Target, an EfeO-type cupredoxin-like domain-containing protein: MRYVQAVTILAGLLIISVPAKAKTIEITVEKLAFSPQNIEANVGDVIEWNNKDPMQHTATVKGGWDILLPPRKVTRQVLKSPEAVKFYCRFHPDMIGMLTVKP

Starting nanobody, numbered sequentially along the chain: QVQLQESGGGLVQPGGSLRLSCAASGFTFSDHEMNWVRQAPEKGLEWVSAIDSEEGIGYYKDSVKGRFTVSRDNAKNTLYLQMNSLKPEDAAQYYCAKHDVDSPDGGEYRGQGTQVTVSS

Here is the predicted structure of the unmutated complex.
């Protein structure tokens, strides 16, 4: 009666992924322009919208988020979802940029 | 109840000048940034100029810098655009605009516009 099963120990490679530290990404809003205009980020990163203009702006995704940018202030946005979107200012629609958020 | 009424458009030769006016009512004019926008035939709406409410500093699209001057008279609730050295590409319907900063949806108010035609 064969009762002995060969126990194969699969040494699974445990890939310990260290969580990436959230980055803070500054986007300057000045002279009716976003700088940089093309941004790559990851979920969990924080955008700091630094409005250096003496007027209100927005950072707006049509059908998505809409962030009011008060004059001469920094506004913070936590990136919560993967997306690839164009953003613009609702008050000055020629102010545009692109945001890609990776997992 | 926001009302904006543009005037001062017309026909000019290249190199000519016009002064546009925008009479405003239904809001506290001195508290708000004001804008000029234009629309040429077969083109979309184009931002031209803004003037802030705090210091009255004018901002301009690059193609009009040095030729156009935005100003305001808060006592008269009136926005102005002085347009000098006009070019054929400046021909458009010109609107003054006020953004609705109190609405979460945003938006803008514009008047009926005033036509600027530049031809030799």
């Amino acid at each position: 009666m064969r009762y002995v099963q060969a126990v194969t120990i699969l040494a699974g490679l445990l890939i310990i992924s260290v969580p990436a530290k959230a980055k803070t990404i500054e986007i300057t809003v000045e002279k009716l322009a976003f700088s940089p205009q093309n941004i790559e980020a990851n979920v969990g990163d924080v955008i700091e919208w630094n409005n250096k203009d003496p007027m209100q702006h927005t950072a707006t995704v049509k059908g998505g988020w809409d962030i009011l940018l008060p004059p001469r202030k920094v506004t913070r946005q936590v990136l919560k979802s993967p997306e690839a979107v164009k953003f613009y200012c609702r008050f000055h629609p020629d102010m545009i940029g692109m945001l890609t958020v990776k997992p | 109840q926001v009302q904006l009424q543009e005037s001062g458009g017309g026909l000019v030769q290249p190199g000519g000048s016009l002064r546009l006016s925008c009479a405003a009512s239904g809001f506290t004019f001195s508290d708000h940034e004001m804008n000029w926008v234009r629309q040429a035939p077969e083109k979309g709406l184009e931002w031209v100029s803004a003037i802030d409410s705090e210091e009255g500093i004018g901002y301009y699209k690059d193609s009009v810098k040095g030729r156009f001057t935005v100003s305001r008279d808060n006592a008269k609730n009136t926005l102005y655009l002085q347009m000098n050295s006009l070019k054929p590409e400046d021909a458009a319907q010109y609107y003054c605009a006020k953004h609705d900063v109190d609405s979460p949806d945003g938006g803008e108010y514009r008047g009926q516009g005033t036509q600027v035609t530049v031809s030799s």

All structures and binding outcomes here were computed by prediction, not measured.

## Variant 1

Scoring N35L/A50W/H99L suggested poorer binding than the starting design. Binder H99, in CDR3, had rested against target F91 and hydrogen-bonded to its backbone, a bond that a leucine side chain cannot make. Binder N35 and A50 had grazed target H92, where tryptophan may have been too bulky. No reliable pose emerged to confirm this.

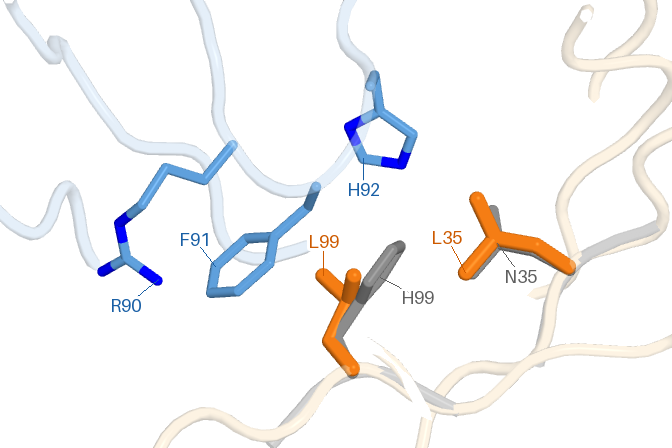
H99L/N35L overlaid on the earlier pose near target R90, F91 and H92, with old side chains gray, new ones orange and target residues blue. Here and below, any dashes link polar atoms that lie close in one sampled model; the discussion ignores those that don't recur across predictions.

## Variant 2

E33A/Y59R/G106E yielded a binder predicted to grip less firmly than the running best, still the starting design. Alanine removed the carboxylate that bonded to target H92, and arginine replaced a ring lying against target L32, P54 and M55. That nonpolar patch probably suits a charge poorly, though the variant could not be placed with confidence.

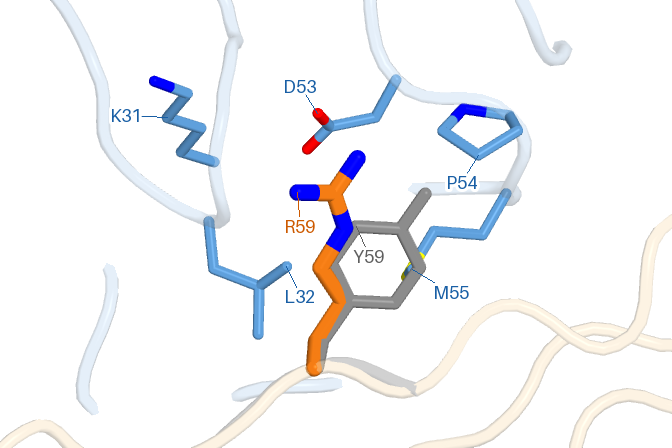
Y59R overlaid on the earlier pose near target L32, P54 and M55.

## Variant 3

Basically, E54Y/Y59H/V101P pushed predicted binding downward. Histidine offered a smaller, more polar ring to target L32, P54 and M55, while proline may have bent CDR3 where valine had met target F91. The pose was too uncertain to show what happened.

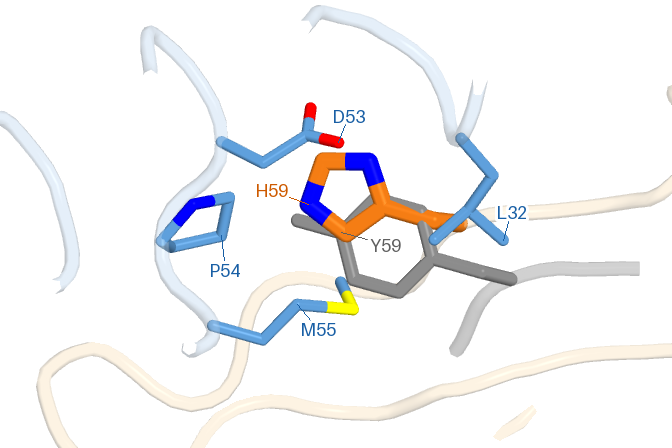
Y59H near target L32, P54 and M55.

## Variant 4

Introducing H99W/G106Q/E108Y raised predicted affinity, and this became the running best. Binder W99 stayed against target F91 but lost histidine's hydrogen bond. Where glycine had only brushed target R90, binder Q106 reached target L68, R90 and F91, and this wider coverage may have outweighed the loss. Binder Y108 made no steady contact.

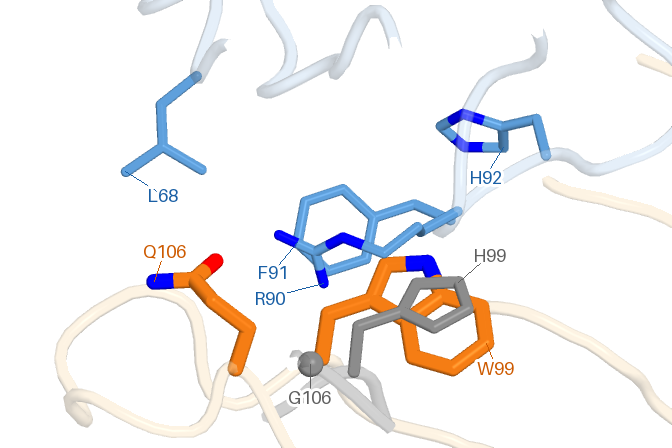
H99W/G106Q near target L68, R90 and F91.

## Variant 5

With E33V/Y59L/V101T, modelled binding went far down, and no dependable pose remained. Valine could not keep glutamate's hydrogen bond to target H92, and leucine lacked the broad ring that had covered target K31, L32 and M55. Threonine added polarity where binder V101 had met target Q56 and F91.

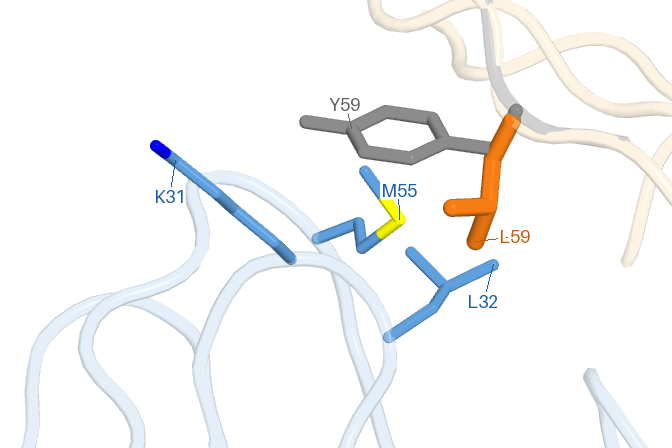
Y59L overlaid on the earlier pose near target K31, L32 and M55.

## Variant 6

Scoring E54G/W99S/V101L suggested much poorer binding. Glycine gave up both the contact with target P54 and a salt bridge to target R72. Binder S99 still touched target F91, and binder L101 added target L68 to valine's contacts. Binder Y108 gained a hydrogen bond to the target F91 backbone, while binder Q106 came off target R90. The losses apparently mattered more.

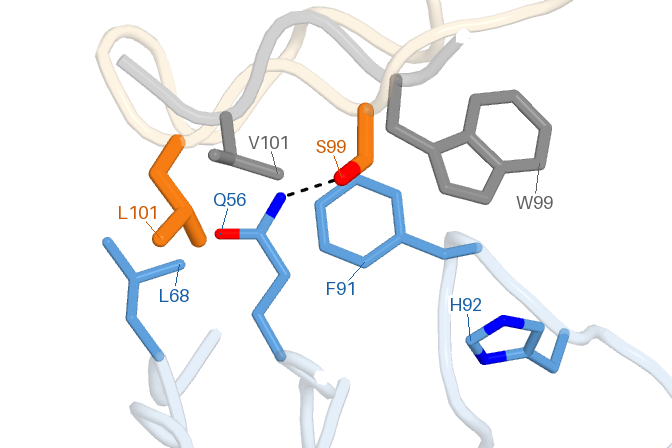
V101L/W99S near target Q56, L68 and F91.

## Variant 7

E33D/N35G/D52E yielded a binder expected to grip far less firmly than the running best. The acid that had bonded to target H92 was shortened, the asparagine near it lost its side chain, and the acid against target P54 grew longer. Charge was conserved, so fit was the likelier problem, but the pose was unresolved.

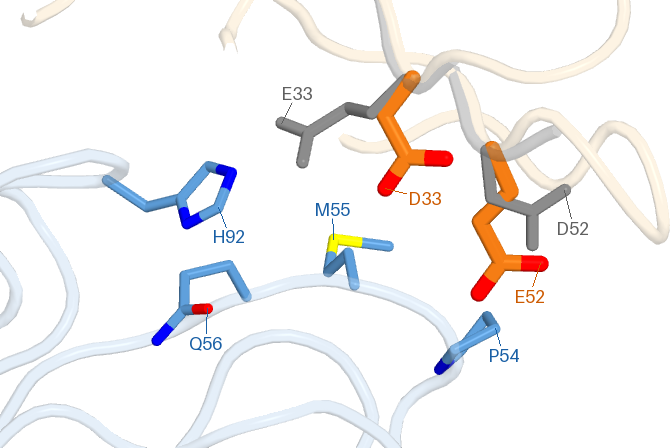
E33D/D52E overlaid on the earlier pose near target P54, M55 and H92.

## Variant 8

E33R/Y59S/V101I/Q106N pushed computed binding downward, and the nanobody docked differently. Binder residue 33 left target M55 and H92 for target D66 and Y88, ending up near the like charge of target R90. Binder S59 only skimmed target K62, while binder I101 and N106 met target I67 and K80, respectively. These contacts seemed a poor trade for those around target M55 and F91.

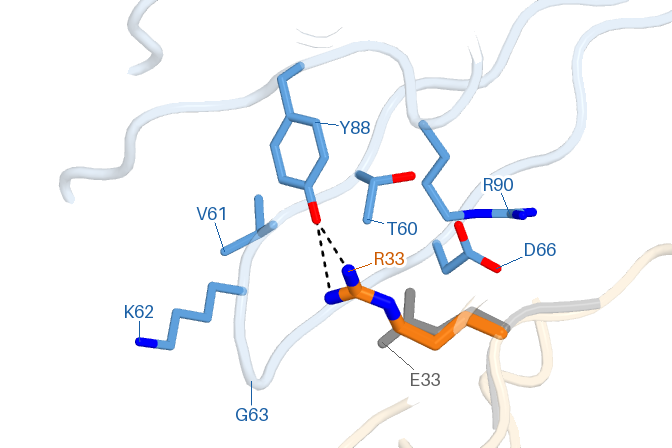
E33R near target D66, Y88 and R90, with the old binder overlaid on the new pose.

## Variant 9

Introducing E33F/A50H/V101T sharply lowered predicted affinity and left the placement uncertain. Phenylalanine could not hydrogen-bond to target H92, and new rings at binder positions 33 and 50 may have crowded that residue. Threonine's effect beside target Q56 and F91 could not be separated out.

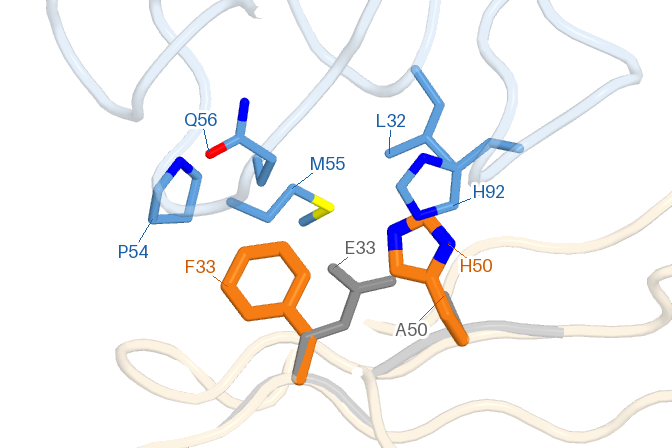
E33F/A50H overlaid on the earlier pose near target M55, Q56 and H92.

## Variant 10

With N35H/E54V/Q106V in the binder, predicted binding fell steeply. The valines replaced longer side chains, one salt-bridged to target R72 and the other spanning target L68, R90 and F91, while histidine added bulk near target H92. Lost reach was plausible, although there was no trustworthy pose to check.

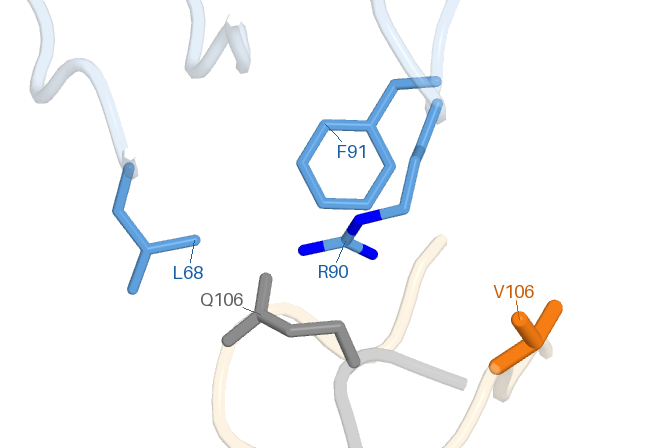
Q106V overlaid on the earlier pose near target L68, R90 and F91.

## Variant 11

Scoring E33R/N35L/Y59R suggested far poorer binding, with no settled pose. Both arginines replaced residues that had lain against target M55, and leucine removed a polar group near target H92. Added positive charge may have been unwelcome on a nonpolar surface bordered by target K31.

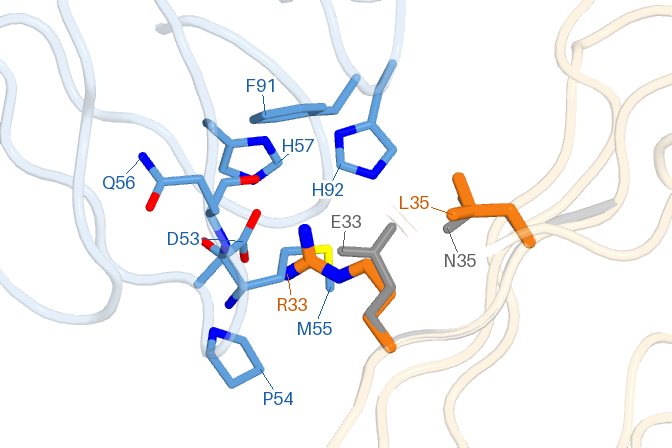
E33R/N35L overlaid on the earlier pose near target M55, Q56 and H92.

## Variant 12

E33D/E54L/W99P yielded a binder predicted to grip far more firmly, replacing variant 4 as the running best. The pose shifted. Binder D33 stayed on target M55 and hydrogen-bonded to the target Q56 backbone, while binder N35 took over the bond to target H92. Binder L54 gave up the salt bridge to target R72 but lay against target P54 and P71, whose nonpolar rings suit leucine. Binder P99 kept contact with target F91.

Elsewhere, binder A50 gained target M55 and binder E55 gained target P54, though binder Q106 stopped packing against target R90. E33D had also appeared in variant 7, so its value probably depended on its neighbours, perhaps on keeping binder N35.

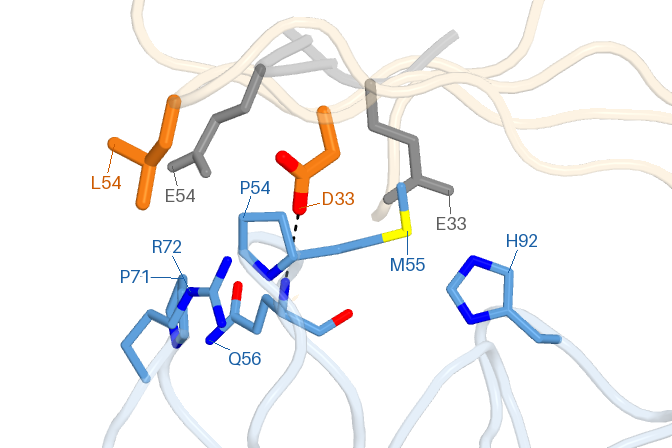
E33D/E54L near target P54, M55, Q56, P71 and H92.

## Variant 13

Basically, L54V/Y59F/Y108I moved modelled binding downward. The shorter valine lost target P54 and P71, and isoleucine touched target F91 without tyrosine's hydrogen bond to its backbone. Binder F59 added target K31 and P54, and binder W47 and V101 gained backbone hydrogen bonds. These gains apparently fell short, as binder E55, P104 and Q106 also lost contacts.

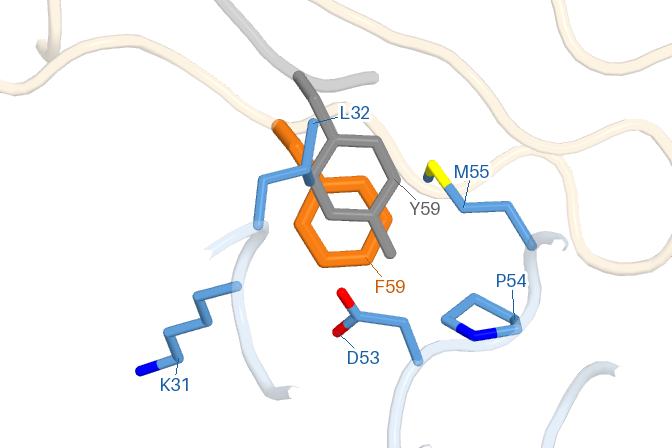
Y59F near target K31, L32, P54 and M55.

## Variant 14

Introducing G56N/I57R/S103R/Q106G kept predicted affinity about the same, so variant 12 remained the running best. Binder N56 made no steady contact, and binder R57 sat near the like charge of target R72. A backbone hydrogen bond to target R90 was kept at binder position 103, lost at 106 and gained at 101, so the effects may have cancelled.

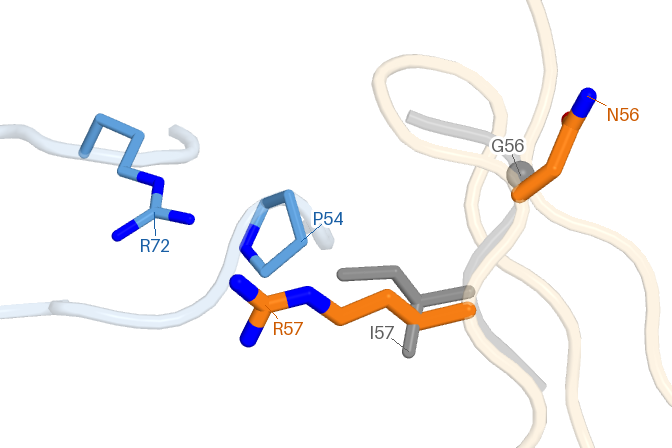
I57R/G56N near target P54 and R72.

## Variant 15

With D33E/P99F/Q106G, computed binding dropped sharply. A longer acid returned beside target M55, a large ring returned beside target F91, and glycine replaced a residue bonded to target R90. The extra bulk may have undone the shifted fit of variant 12, though no reliable pose showed this.

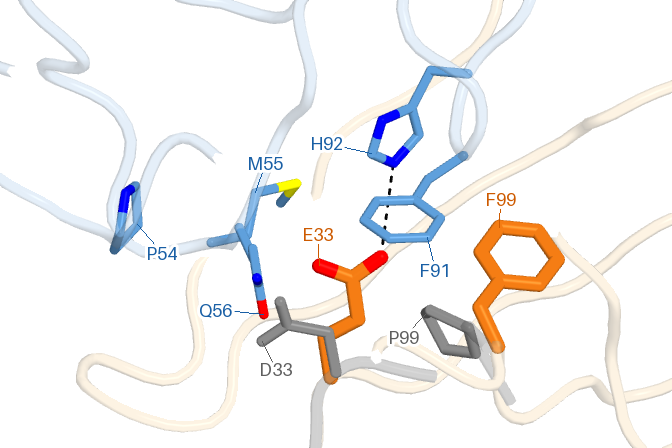
D33E/P99F near target M55, Q56 and F91.

## Variant 16

Scoring D52F/Y59Q/P104Y suggested much weaker binding, and the placement was again uncertain. Large rings replaced binder D52, against target P54 and M55, and binder P104, against target D66, and may not have fitted. Glutamine also removed the aromatic cover over target L32 and M55.

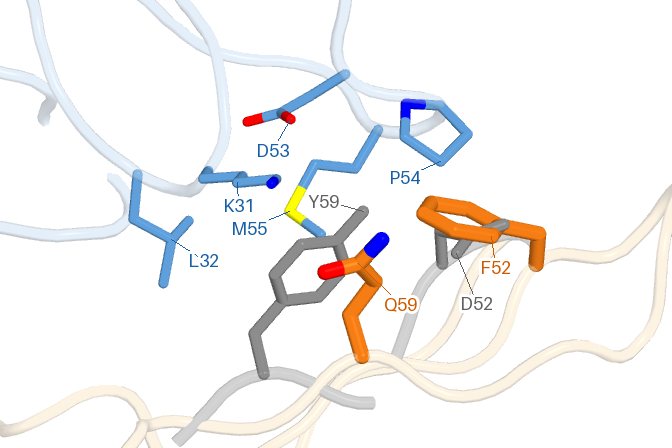
Y59Q/D52F near target L32, P54 and M55.

## Variant 17

V101T/S103R/D105F/Q106G yielded a binder predicted to grip more firmly, and it became the running best. Binder D105 had made no steady contact, whereas F105 lay against target strand residues T60, W65 and D66, with a backbone hydrogen bond to the last. Binder T101 kept target F91 and added Q56. A backbone bond to target R90 persisted at binder G106 but not R103, and binder P104 left target D66.

S103R/Q106G had also been in the neutral variant 14, which pointed toward the new aromatic contact, although D105F was never tested alone.

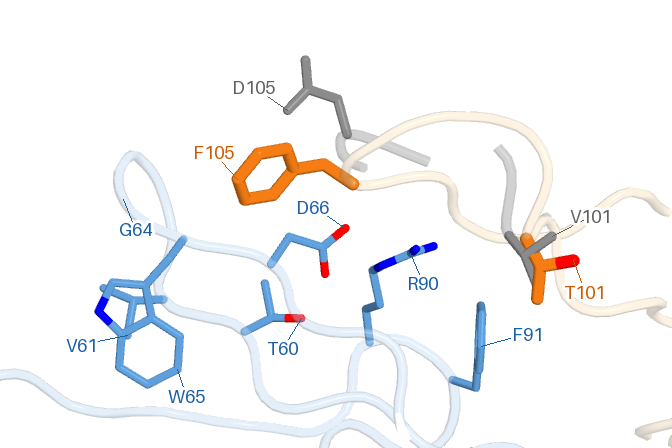
V101T/D105F near target T60, W65, D66 and F91.

## What the predictions favored

The best design overall was variant 17: QVQLQESGGGLVQPGGSLRLSCAASGFTFSDHDMNWVRQAPEKGLEWVSAIDSLEGIGYYKDSVKGRFTVSRDNAKNTLYLQMNSLKPEDAAQYYCAKPDTDRPFGGYYRGQGTQVTVSS

It carried E33D/E54L/H99P/V101T/S103R/D105F/E108Y relative to the start and was predicted to bind far better, with a confidently modelled interface.

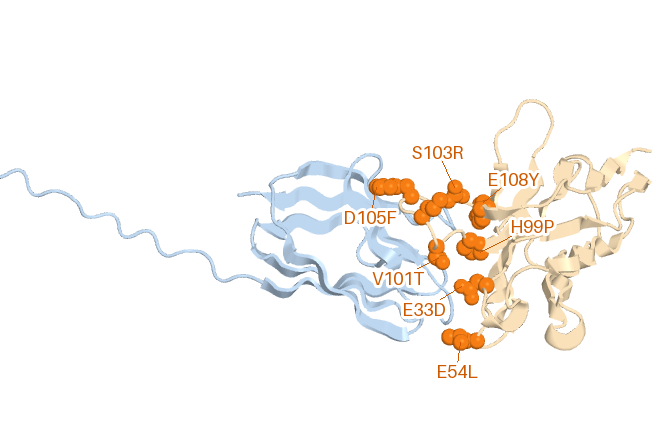
The whole final complex, with the target pale blue, the binder pale orange and side chains that differ from the start as orange spheres.

Because mutations always came in groups, these preferences are inferences. Over target L32, P54, M55 and P71, the predictions favored nonpolar cover from the binder: aromatic W47 and Y59, a small A50, and leucine's reach at 54. Short polar binder residues fitted alongside, with D33 bonding to the target Q56 backbone, N35 bonding to target H92, and D52 resting on target P54 and M55. Binder E55 supplied an acid for target R72.

Around target F91, they favored compact P99 and T101 in the binder, plus Y108 for both packing and a hydrogen bond. Binder D100 and G106 held target R90 through backbone bonds, and aromatic F105 extended the interface to target T60, W65 and D66.

The predictions disfavored every variant that replaced binder Y59 or N35, put a non-acidic residue at 33, or enlarged A50 or D52.